# A nanobody against a HAF-family repeat protein

An arginine sits at the heart of this site, between an aspartate-bearing loop and a run of strands. It belongs to the target, a probable extracellular repeat protein of the HAF family from Actinokineospora iranica.

Target sequence: MIGNRDLLVALGPLWSGDQMIRLGTLGRQHSEVASGPQAINDAGDVVGTSSTAAGAPRAFLWRHGTMIDLGTAGGTYSSAKAVNDRGDVVGISSDTSDDYRRTFLWRDGTMTDLGTVGGKDARPFALNNRGQVVGSSEDKTHGIRPTLWTTR

The binder, a nanobody, starts as: QVQLVESGGGSVQAGGSLRLSCAASGSTSSIDQMGWYRQAPGKQRELVAAIWSGGFIFYADFVKGRFTISRDNAKNTVYLQMNSLKPEDTAVYYCKAIDDSGSPGTILKRYWGQGTQVTVSS

The two are predicted to dock like this:
């Protein structure tokens, strides 16, 4: 478990004499960067999950020293998975019932539920710079399908 | 597979307290969220409180500081301490667990308990 107040990110070379920069939180003392290779892009945007003032997990985008709350797609919690070099973010948001998790795209201040292939749950794994998102989606028979979402 | 067993429900007078427990057994290593939902007759099931493996906690607005969720990781058990109970808290309370390994090609699995009745009389 990483610390429960601020996340520390070393920019530039990781060792010996470089600065650590605190990312902050969205209101409480807990933040985590996304796991995996797309937690950061070439512009230095960082994505992950931070506690809101109410304590709920919320997807964030850290950009130029500011932690931006990405919101939800209708539910009470969200978590970011990946950011591309355009600054698009994908992740999981709970739906309005809070029973199911949906793949979101956040772009230019707007969070959009990308949908499923017939079921109720979906999750992203990766996002490229052309707005294509890959992941998994439940189908209407409750099977798990590899899924490509195409966005503009 | 994960099995969830709730306990601790019952009847109390308004202002009273109850402590609900939800014990998870089976293949529990990738459970990332556990929580409590409630359903009153004629109403939709609603989230009461949830706790994530990363330490995040959520409470619904109607809780207003009266309930506390906690987790004993060694026992894979989640608790809901309910204080200052009101008649409108009367409902069946369900434990939910979400198993999300995060592995490519997988999708989350969700498990529900059978529910435990909470009745608050005035």
């Amino acid at each position: 478990m990483i610390g429960n107040r601020d996340l520390l990110v070393a920019l530039g070379p990781l060792w010996s004499g470089d600065q650590m920069i605190r990312l902050g939180t969205l209101g409480r003392q807990h933040s985590e960067v996304a796991s995996g290779p797309q937690a950061i892009n070439d512009a230095g945007d960082v994505v992950g999950t931070s506690s809101t003032a109410a304590g709920a997990p919320r997807a964030f985008l850290w950009r130029h020293g500011t932690m931006i709350d990405l919101g939800t797609a209708g539910g009470t919690y969200s978590s970011a998975k990946a950011v591309n070099d355009r600054g698009d973010v994908v992740g999981i948001s709970s739906d309005t019932s809070d029973d199911y998790r949906r793949t979101f795209l956040w772009r230019d201040g707007t969070m959009t539920d990308l949908g499923t292939v017939g079921g109720k749950d979906a999750r992203p794994f990766a996002l490229n710079n052309r707005g294509q998102v890959v992941g998994s989606s439940e189908d209407k028979t409750h099977g798990i399908r590899p899924t490509l979402w195409t966005t503009r | 597979q994960v099995q969830l067993v709730e306990s601790g429900g019952g009847s109390v007078q308004a202002g009273g307290s109850l402590r609900l427990s939800c014990a998870a057994s089976g293949s529990t290593s990738s459970i990332d969220q556990m929580g409590w939902y409630r359903q009153a007759p004629g109403k939709q099931r609603e989230l009461v409180a949830a706790i994530w493996s990363g330490g995040f906690i959520f409470y619904a607005d109607f809780v207003k500081g009266r309930f506390t969720i906690s987790r004993d990781n060694a026992k894979n058990t989640v608790y809901l301490q309910m204080n200052s109970l009101k008649p409108e808290d009367t409902a069946v309370y369900y434990c939910k667990a979400i198993d999300d390994s995060g592995s490519p090609g997988t999708i989350l699995k969700r498990y529900w308990g059978q529910g435990t009745q909470v009745t608050v009389s005035s």

All structures and binding changes here come from computer prediction, not from the lab. Numbering is sequential along each chain rather than by an antibody scheme. Each round makes swaps in the binder's best version so far, called the parent sequence.

## The binding loops and target Arg101

Q: Round 1 makes Ile57Asn in CDR2 and Asp100Gly in CDR3. Ile57 hydrogen-bonds, backbone to backbone, with target Gly55 and Ala56, while Asp100 forms salt bridges with target Arg101 and Arg123. How does the pair fare?

A: It scores far below the parent sequence, with no reliable binding pose. Glycine removes a charge that serves two arginines, but either swap could be responsible.

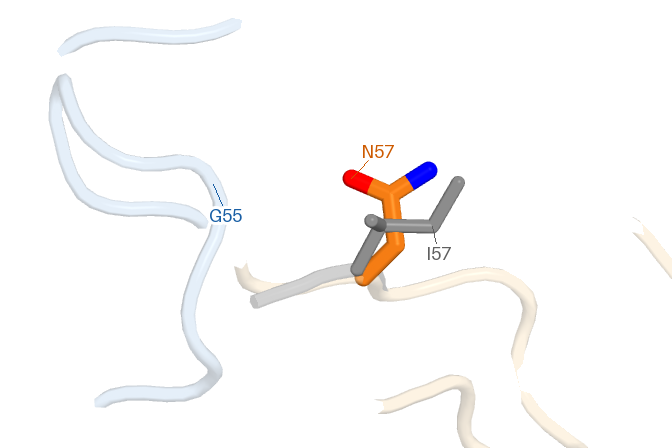
Ile57Asn beside target Gly55, with the old side chain gray, the new one orange and target residues blue. In every panel, a dashed line is a polar contact in that particular model; a bond that most other predictions lack is treated as absent in the text.

Q: Round 2 combines Gly54Tyr in CDR2 with Leu108Lys in CDR3. Gly54's backbone hydrogen-bonds to target His30, and Leu108 rests against target Arg101 and Asp121. What follows?

A: The variant ranks far lower and cannot be placed with confidence. Tyrosine may be too bulky, or lysine may be repelled by the arginine.

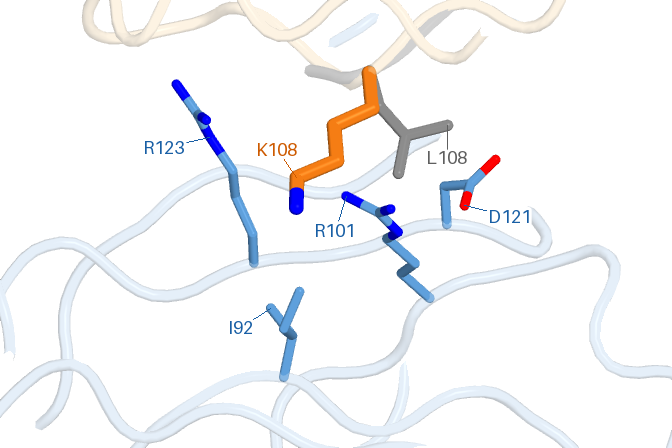
Leu108Lys with target Ile92, Arg101, Asp121 and Arg123.

Q: CDR3's Ile107 lies against target Glu138 and Ile144. What does Ile107Arg do in round 3?

A: It scores above the parent sequence and is carried forward. Arg107 lies along target His142 and Ile144, and binder Arg110 gains a salt bridge to target Asp99, though a few other contacts lapse. A long, positive side chain plausibly suits the neighbourhood of target Glu138, although this model shows no salt bridge between them.

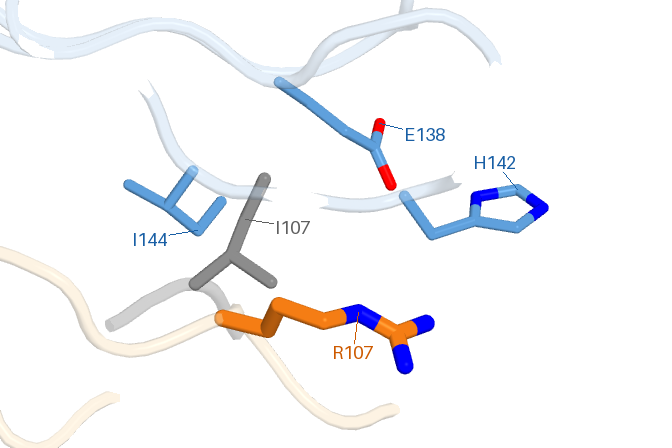
Ile107Arg with target Glu138, His142 and Ile144, the old binder overlaid on the new pose.

Q: Round 4 tries Asp32Tyr in CDR1, where the aspartate pairs with target Arg101. What is the effect?

A: The design is predicted to bind far more weakly, and no dependable pose emerges. Losing the charge that complements the arginine is a likely cause, and the ring may also crowd it.

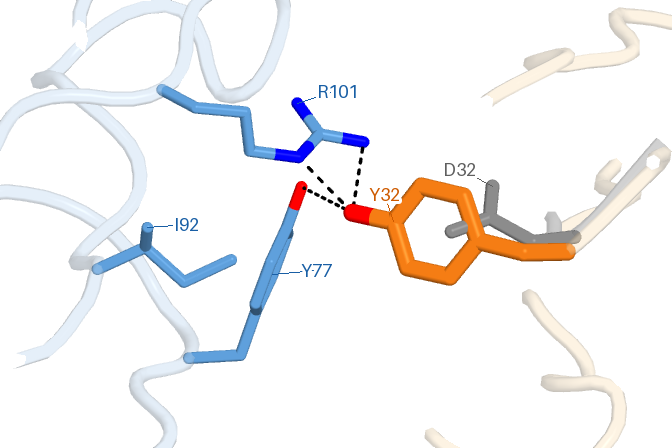
Asp32Tyr with target Tyr77, Ile92 and Arg101.

## CDR2 and the target's strands

Q: Round 5 makes Phe56Tyr and Phe58Tyr. Phe56 nestles among target His30, Glu32, Thr49, Ser50, Ser51 and Pro57, and Phe58 covers target Ala56 and Thr76. How do two added hydroxyls fare?

A: The variant ranks higher and becomes the parent sequence. Tyr56 keeps all its neighbours except Glu32 and hydrogen-bonds to the backbone of target Thr49, while Tyr58 retains Thr76. Binder Gln33, Tyr37 and Lys96 gain hydrogen bonds to the target loop at Ser97 and Asp98. Polar rings probably suit this serine- and threonine-rich surface, but neither swap is tested alone.

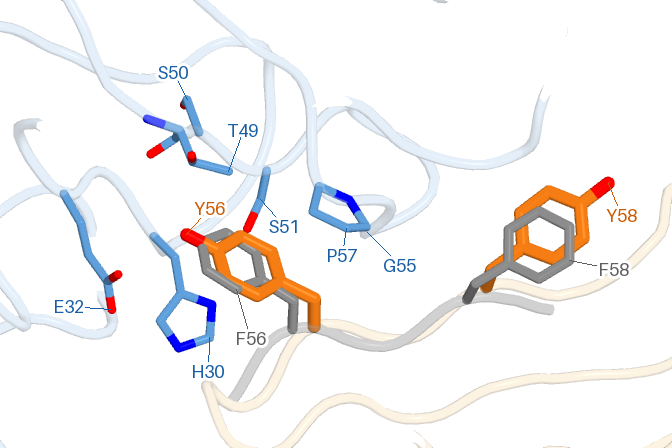
Phe56Tyr and Phe58Tyr with target His30, Glu32, Thr49, Ser50, Ser51, Gly55 and Pro57.

Q: Binder Ile57 pairs with target Gly55 and Ala56 through its backbone. Where does Ile57Ala rank in round 6?

A: Far below the parent sequence. Ala57 only grazes Gly55, the pairing is gone, and binder Gln33 and Tyr37 lose hydrogen bonds too. Isoleucine branches at its beta carbon, which favors an extended backbone, so the side chain may be holding the strand in shape.

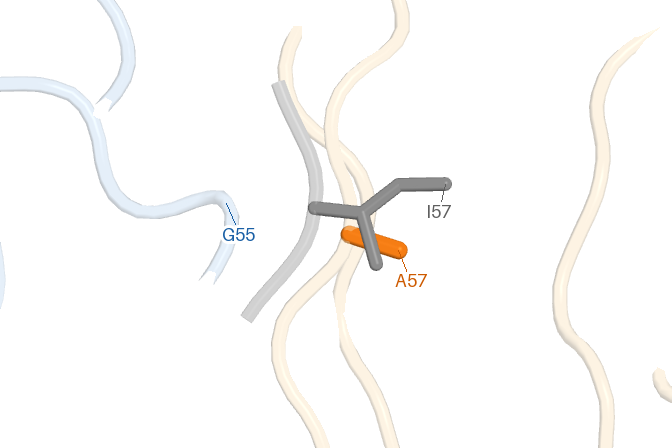
Ile57Ala beside target Gly55.

Q: In the current parent sequence, Gly54 only brushes target His30. What comes of Gly54Ala in round 7?

A: It scores about level, so glycine stays. Ala54 lightly touches target His30 and Glu32, with small gains and losses elsewhere. There seems to be room for a methyl group, but little for it to do.

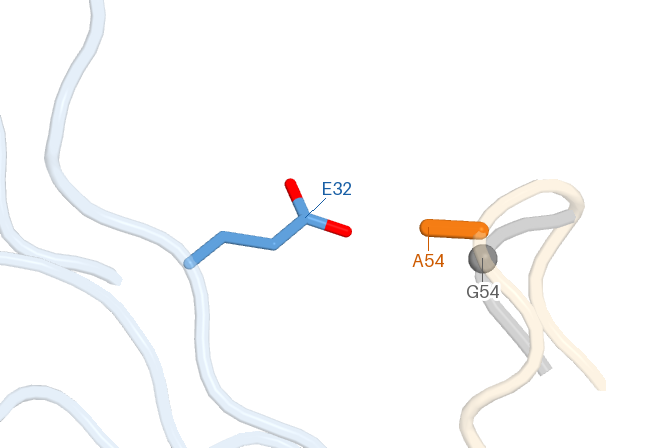
Gly54Ala beside target Glu32.

## The target's acidic loop and the CDR2 edge

Q: Round 8 joins Asp32Pro with Lys96Asp in CDR3. Asp32 pairs with target Arg101. Lys96 hydrogen-bonds to the backbone of target Ser97 and Asp98 and forms a salt bridge with target Asp99. What happens?

A: Predicted binding is far weaker, with no trustworthy pose. Both salt bridges lose their binder partner, and a negative charge would face an acidic loop. Either change might be enough.

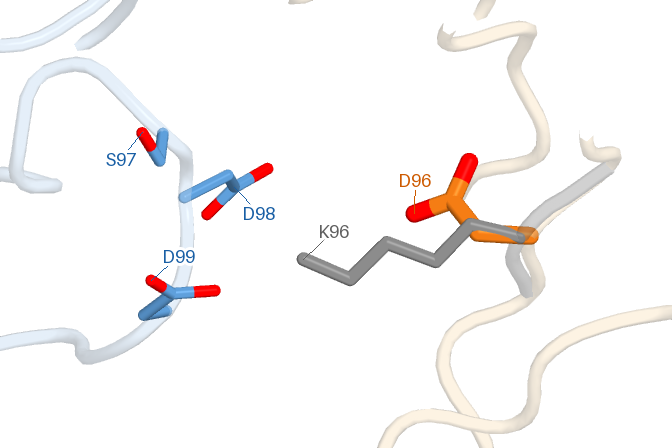
Lys96Asp with target Ser97, Asp98 and Asp99, the variant overlaid on the earlier design's pose.

Q: Round 9 returns to Ile57 and its backbone pairing with target Gly55 and Ala56. How does Ile57Thr compare?

A: It ranks about the same and is not adopted. Thr57 preserves the pairing, and binder Lys96 loses one hydrogen bond. Threonine is beta-branched too, which suggests that shape matters more here than hydrophobicity.

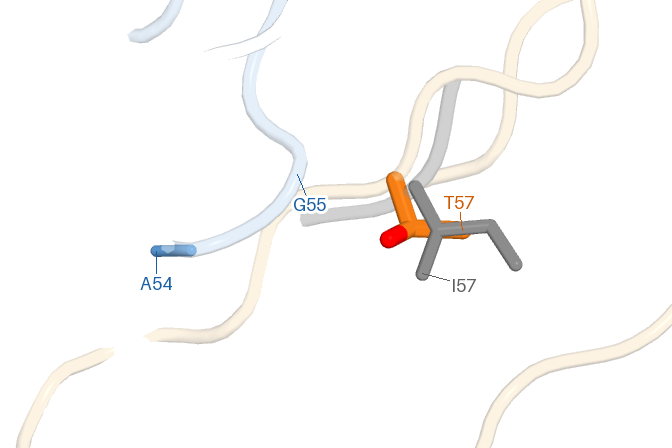
Ile57Thr with target Ala54 and Gly55.

Q: Round 10 makes Lys96Phe alone, replacing the lysine that holds target Ser97, Asp98 and Asp99. What is the result?

A: The variant scores far below the parent sequence, and its position on the target is unresolved. Phenylalanine offers neither charge nor side-chain hydrogen bonds, both of which this loop appears to need.

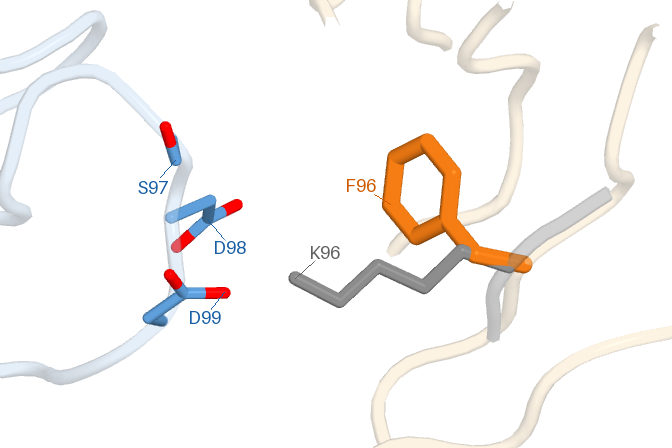
Lys96Phe with target Ser97, Asp98 and Asp99, the variant overlaid on the earlier design's pose.

Q: Round 11 makes Trp52Tyr and Ile57Ser in CDR2. Trp52 leans on target Pro57 and Tyr77, and Ile57 pairs with target Gly55 and Ala56. How does this combination do?

A: It ranks far lower. Tyr52 keeps both neighbours and adds a hydrogen bond to target Thr76, but Ser57 loses the pairing, and three hydrogen bonds to the acidic loop disappear. Unbranched serine resembles alanine in round 6, making it the likelier cause, though the tyrosine is not cleared.

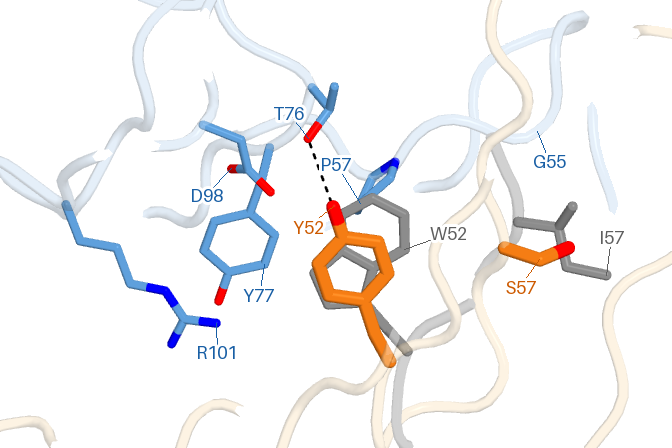
Trp52Tyr and Ile57Ser with target Gly55, Pro57, Thr76, Tyr77, Asp98 and Arg101.

Q: Round 12 couples Trp52Thr with Lys96Asn, replacing the ring against target Pro57 and Tyr77 and the lysine at the acidic loop. What is predicted?

A: Far weaker binding, without a credible pose. Threonine covers much less surface and asparagine is short and uncharged. Given round 10, losing the lysine could explain this by itself.

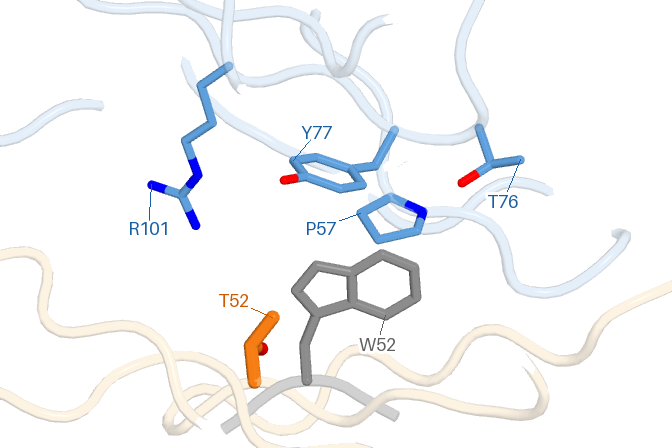
Trp52Thr with target Pro57, Thr76, Tyr77 and Arg101.

## CDR3 and the flanks of the site

Q: Round 13 makes Gly105Ser and Arg107Lys. Gly105 skims target Ile144. In this parent sequence, Arg107 forms a salt bridge with target Glu138, hydrogen-bonds to His142, and lies against both His142 and Ile144. What changes?

A: The ranking hardly moves, and the parent sequence stands. Lys107 keeps Glu138 and Ile144 but lets go of His142. Ser105 remains marginal, and binder Pro104 gains a backbone hydrogen bond to target Ser136. Either long, positive side chain seems workable at 107.

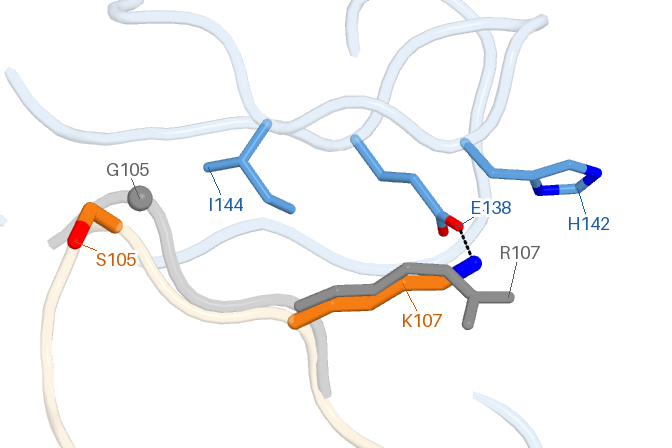
Arg107Lys and Gly105Ser with target Glu138, His142 and Ile144.

Q: Round 14 tries Tyr58Val and Ile98Thr. Tyr58 sits against target Thr76, and CDR3's Ile98 against target Asp98 and Arg101. How do the smaller residues fare?

A: They score below the parent sequence. Val58 reaches target Ala56 and Thr76, but Thr98 makes only slight contact with Arg101, and hydrogen bonds to the acidic loop shift or vanish. Less nonpolar cover for the arginine may be the cost, though the two swaps cannot be separated.

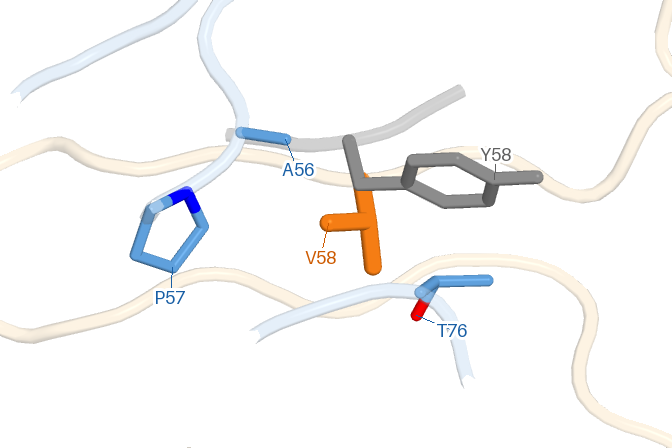
Tyr58Val with target Ala56, Pro57 and Thr76.

Q: Round 15 combines Ile57Thr with Leu108Ile. Ile57 pairs with target Gly55 and Ala56, and Leu108 contacts target Arg101 and Asp121. Where does this land?

A: It is predicted to bind more tightly, and both swaps are carried forward. Each position keeps its contacts, while the backbones of binder Ser103 and Thr106 gain hydrogen bonds to target Arg123. Ile57Thr alone was neutral, so Ile108 probably contributes, alone or together with it, perhaps by reshaping CDR3.

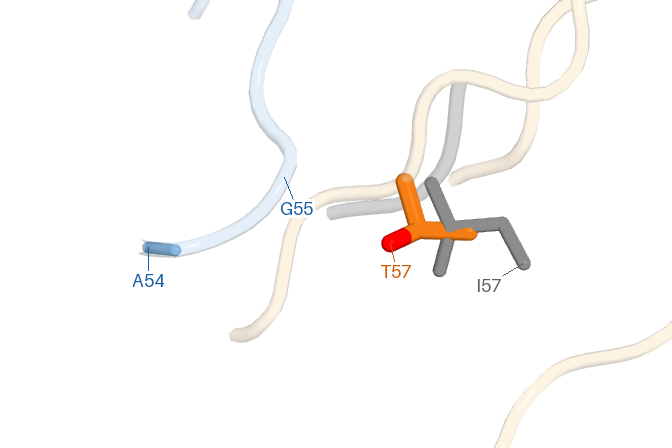
Ile57Thr with target Ala54 and Gly55.

Q: Binder Asp100 bridges target Arg101 and Arg123. What does one extra methylene do in round 16, with Asp100Glu?

A: The variant ranks lower and is dropped. Glu100 pairs only with Arg101, and binder Asp32 loses its own salt bridge to that arginine. Despite some new contacts elsewhere, the longer side chain seems to misplace the charge.

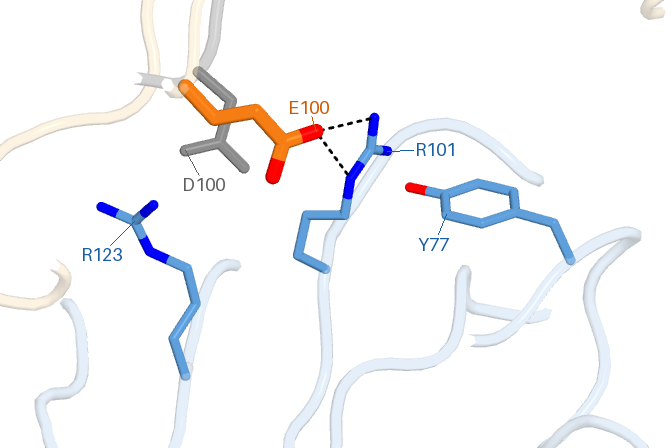
Asp100Glu with target Tyr77, Arg101 and Arg123.

## The whole interface

The best design comes from round 15 and carries Phe56Tyr, Ile57Thr, Phe58Tyr, Ile107Arg and Leu108Ile. It scores far above the start, although its predicted interface is only moderately confident.

Final sequence: QVQLVESGGGSVQAGGSLRLSCAASGSTSSIDQMGWYRQAPGKQRELVAAIWSGGYTYYADFVKGRFTISRDNAKNTVYLQMNSLKPEDTAVYYCKAIDDSGSPGTRIKRYWGQGTQVTVSS

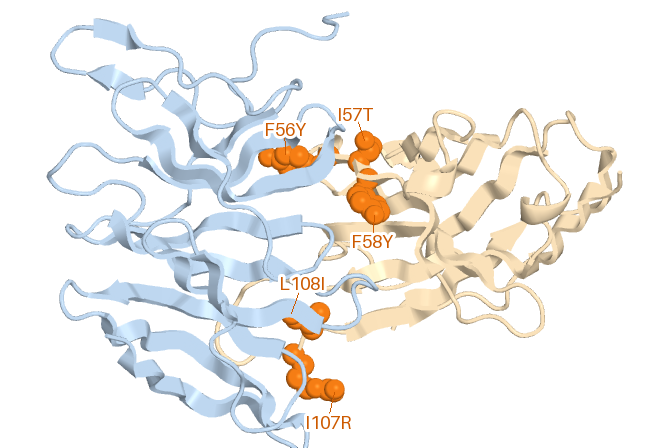
The final complex, with the target pale blue, the binder pale orange and side chains that differ from the start as orange spheres.

The predictions favor a binder that answers this target's charges precisely. Aspartates at binder positions 32 and 100 meet target Arg101, with the latter also reaching Arg123, and isoleucines at 98 and 108 lie against Arg101. Lysine at 96 holds the acidic loop, and a long, positive side chain at 107 suits target Glu138.

In CDR2, the models favor beta-branched isoleucine or threonine at 57 for backbone pairing, flanked by tyrosines at 56 and 58. Trp52 supplies a ring against target Pro57 and Tyr77, and position 54 accepts glycine or alanine.

The predictions argue against giving up binder Asp32 or Lys96, lengthening Asp100, or placing an unbranched residue at 57. Bulk at 54, lysine at 108 and smaller residues at 52, 58 or 98 are also suspect, though these are only tested alongside other swaps.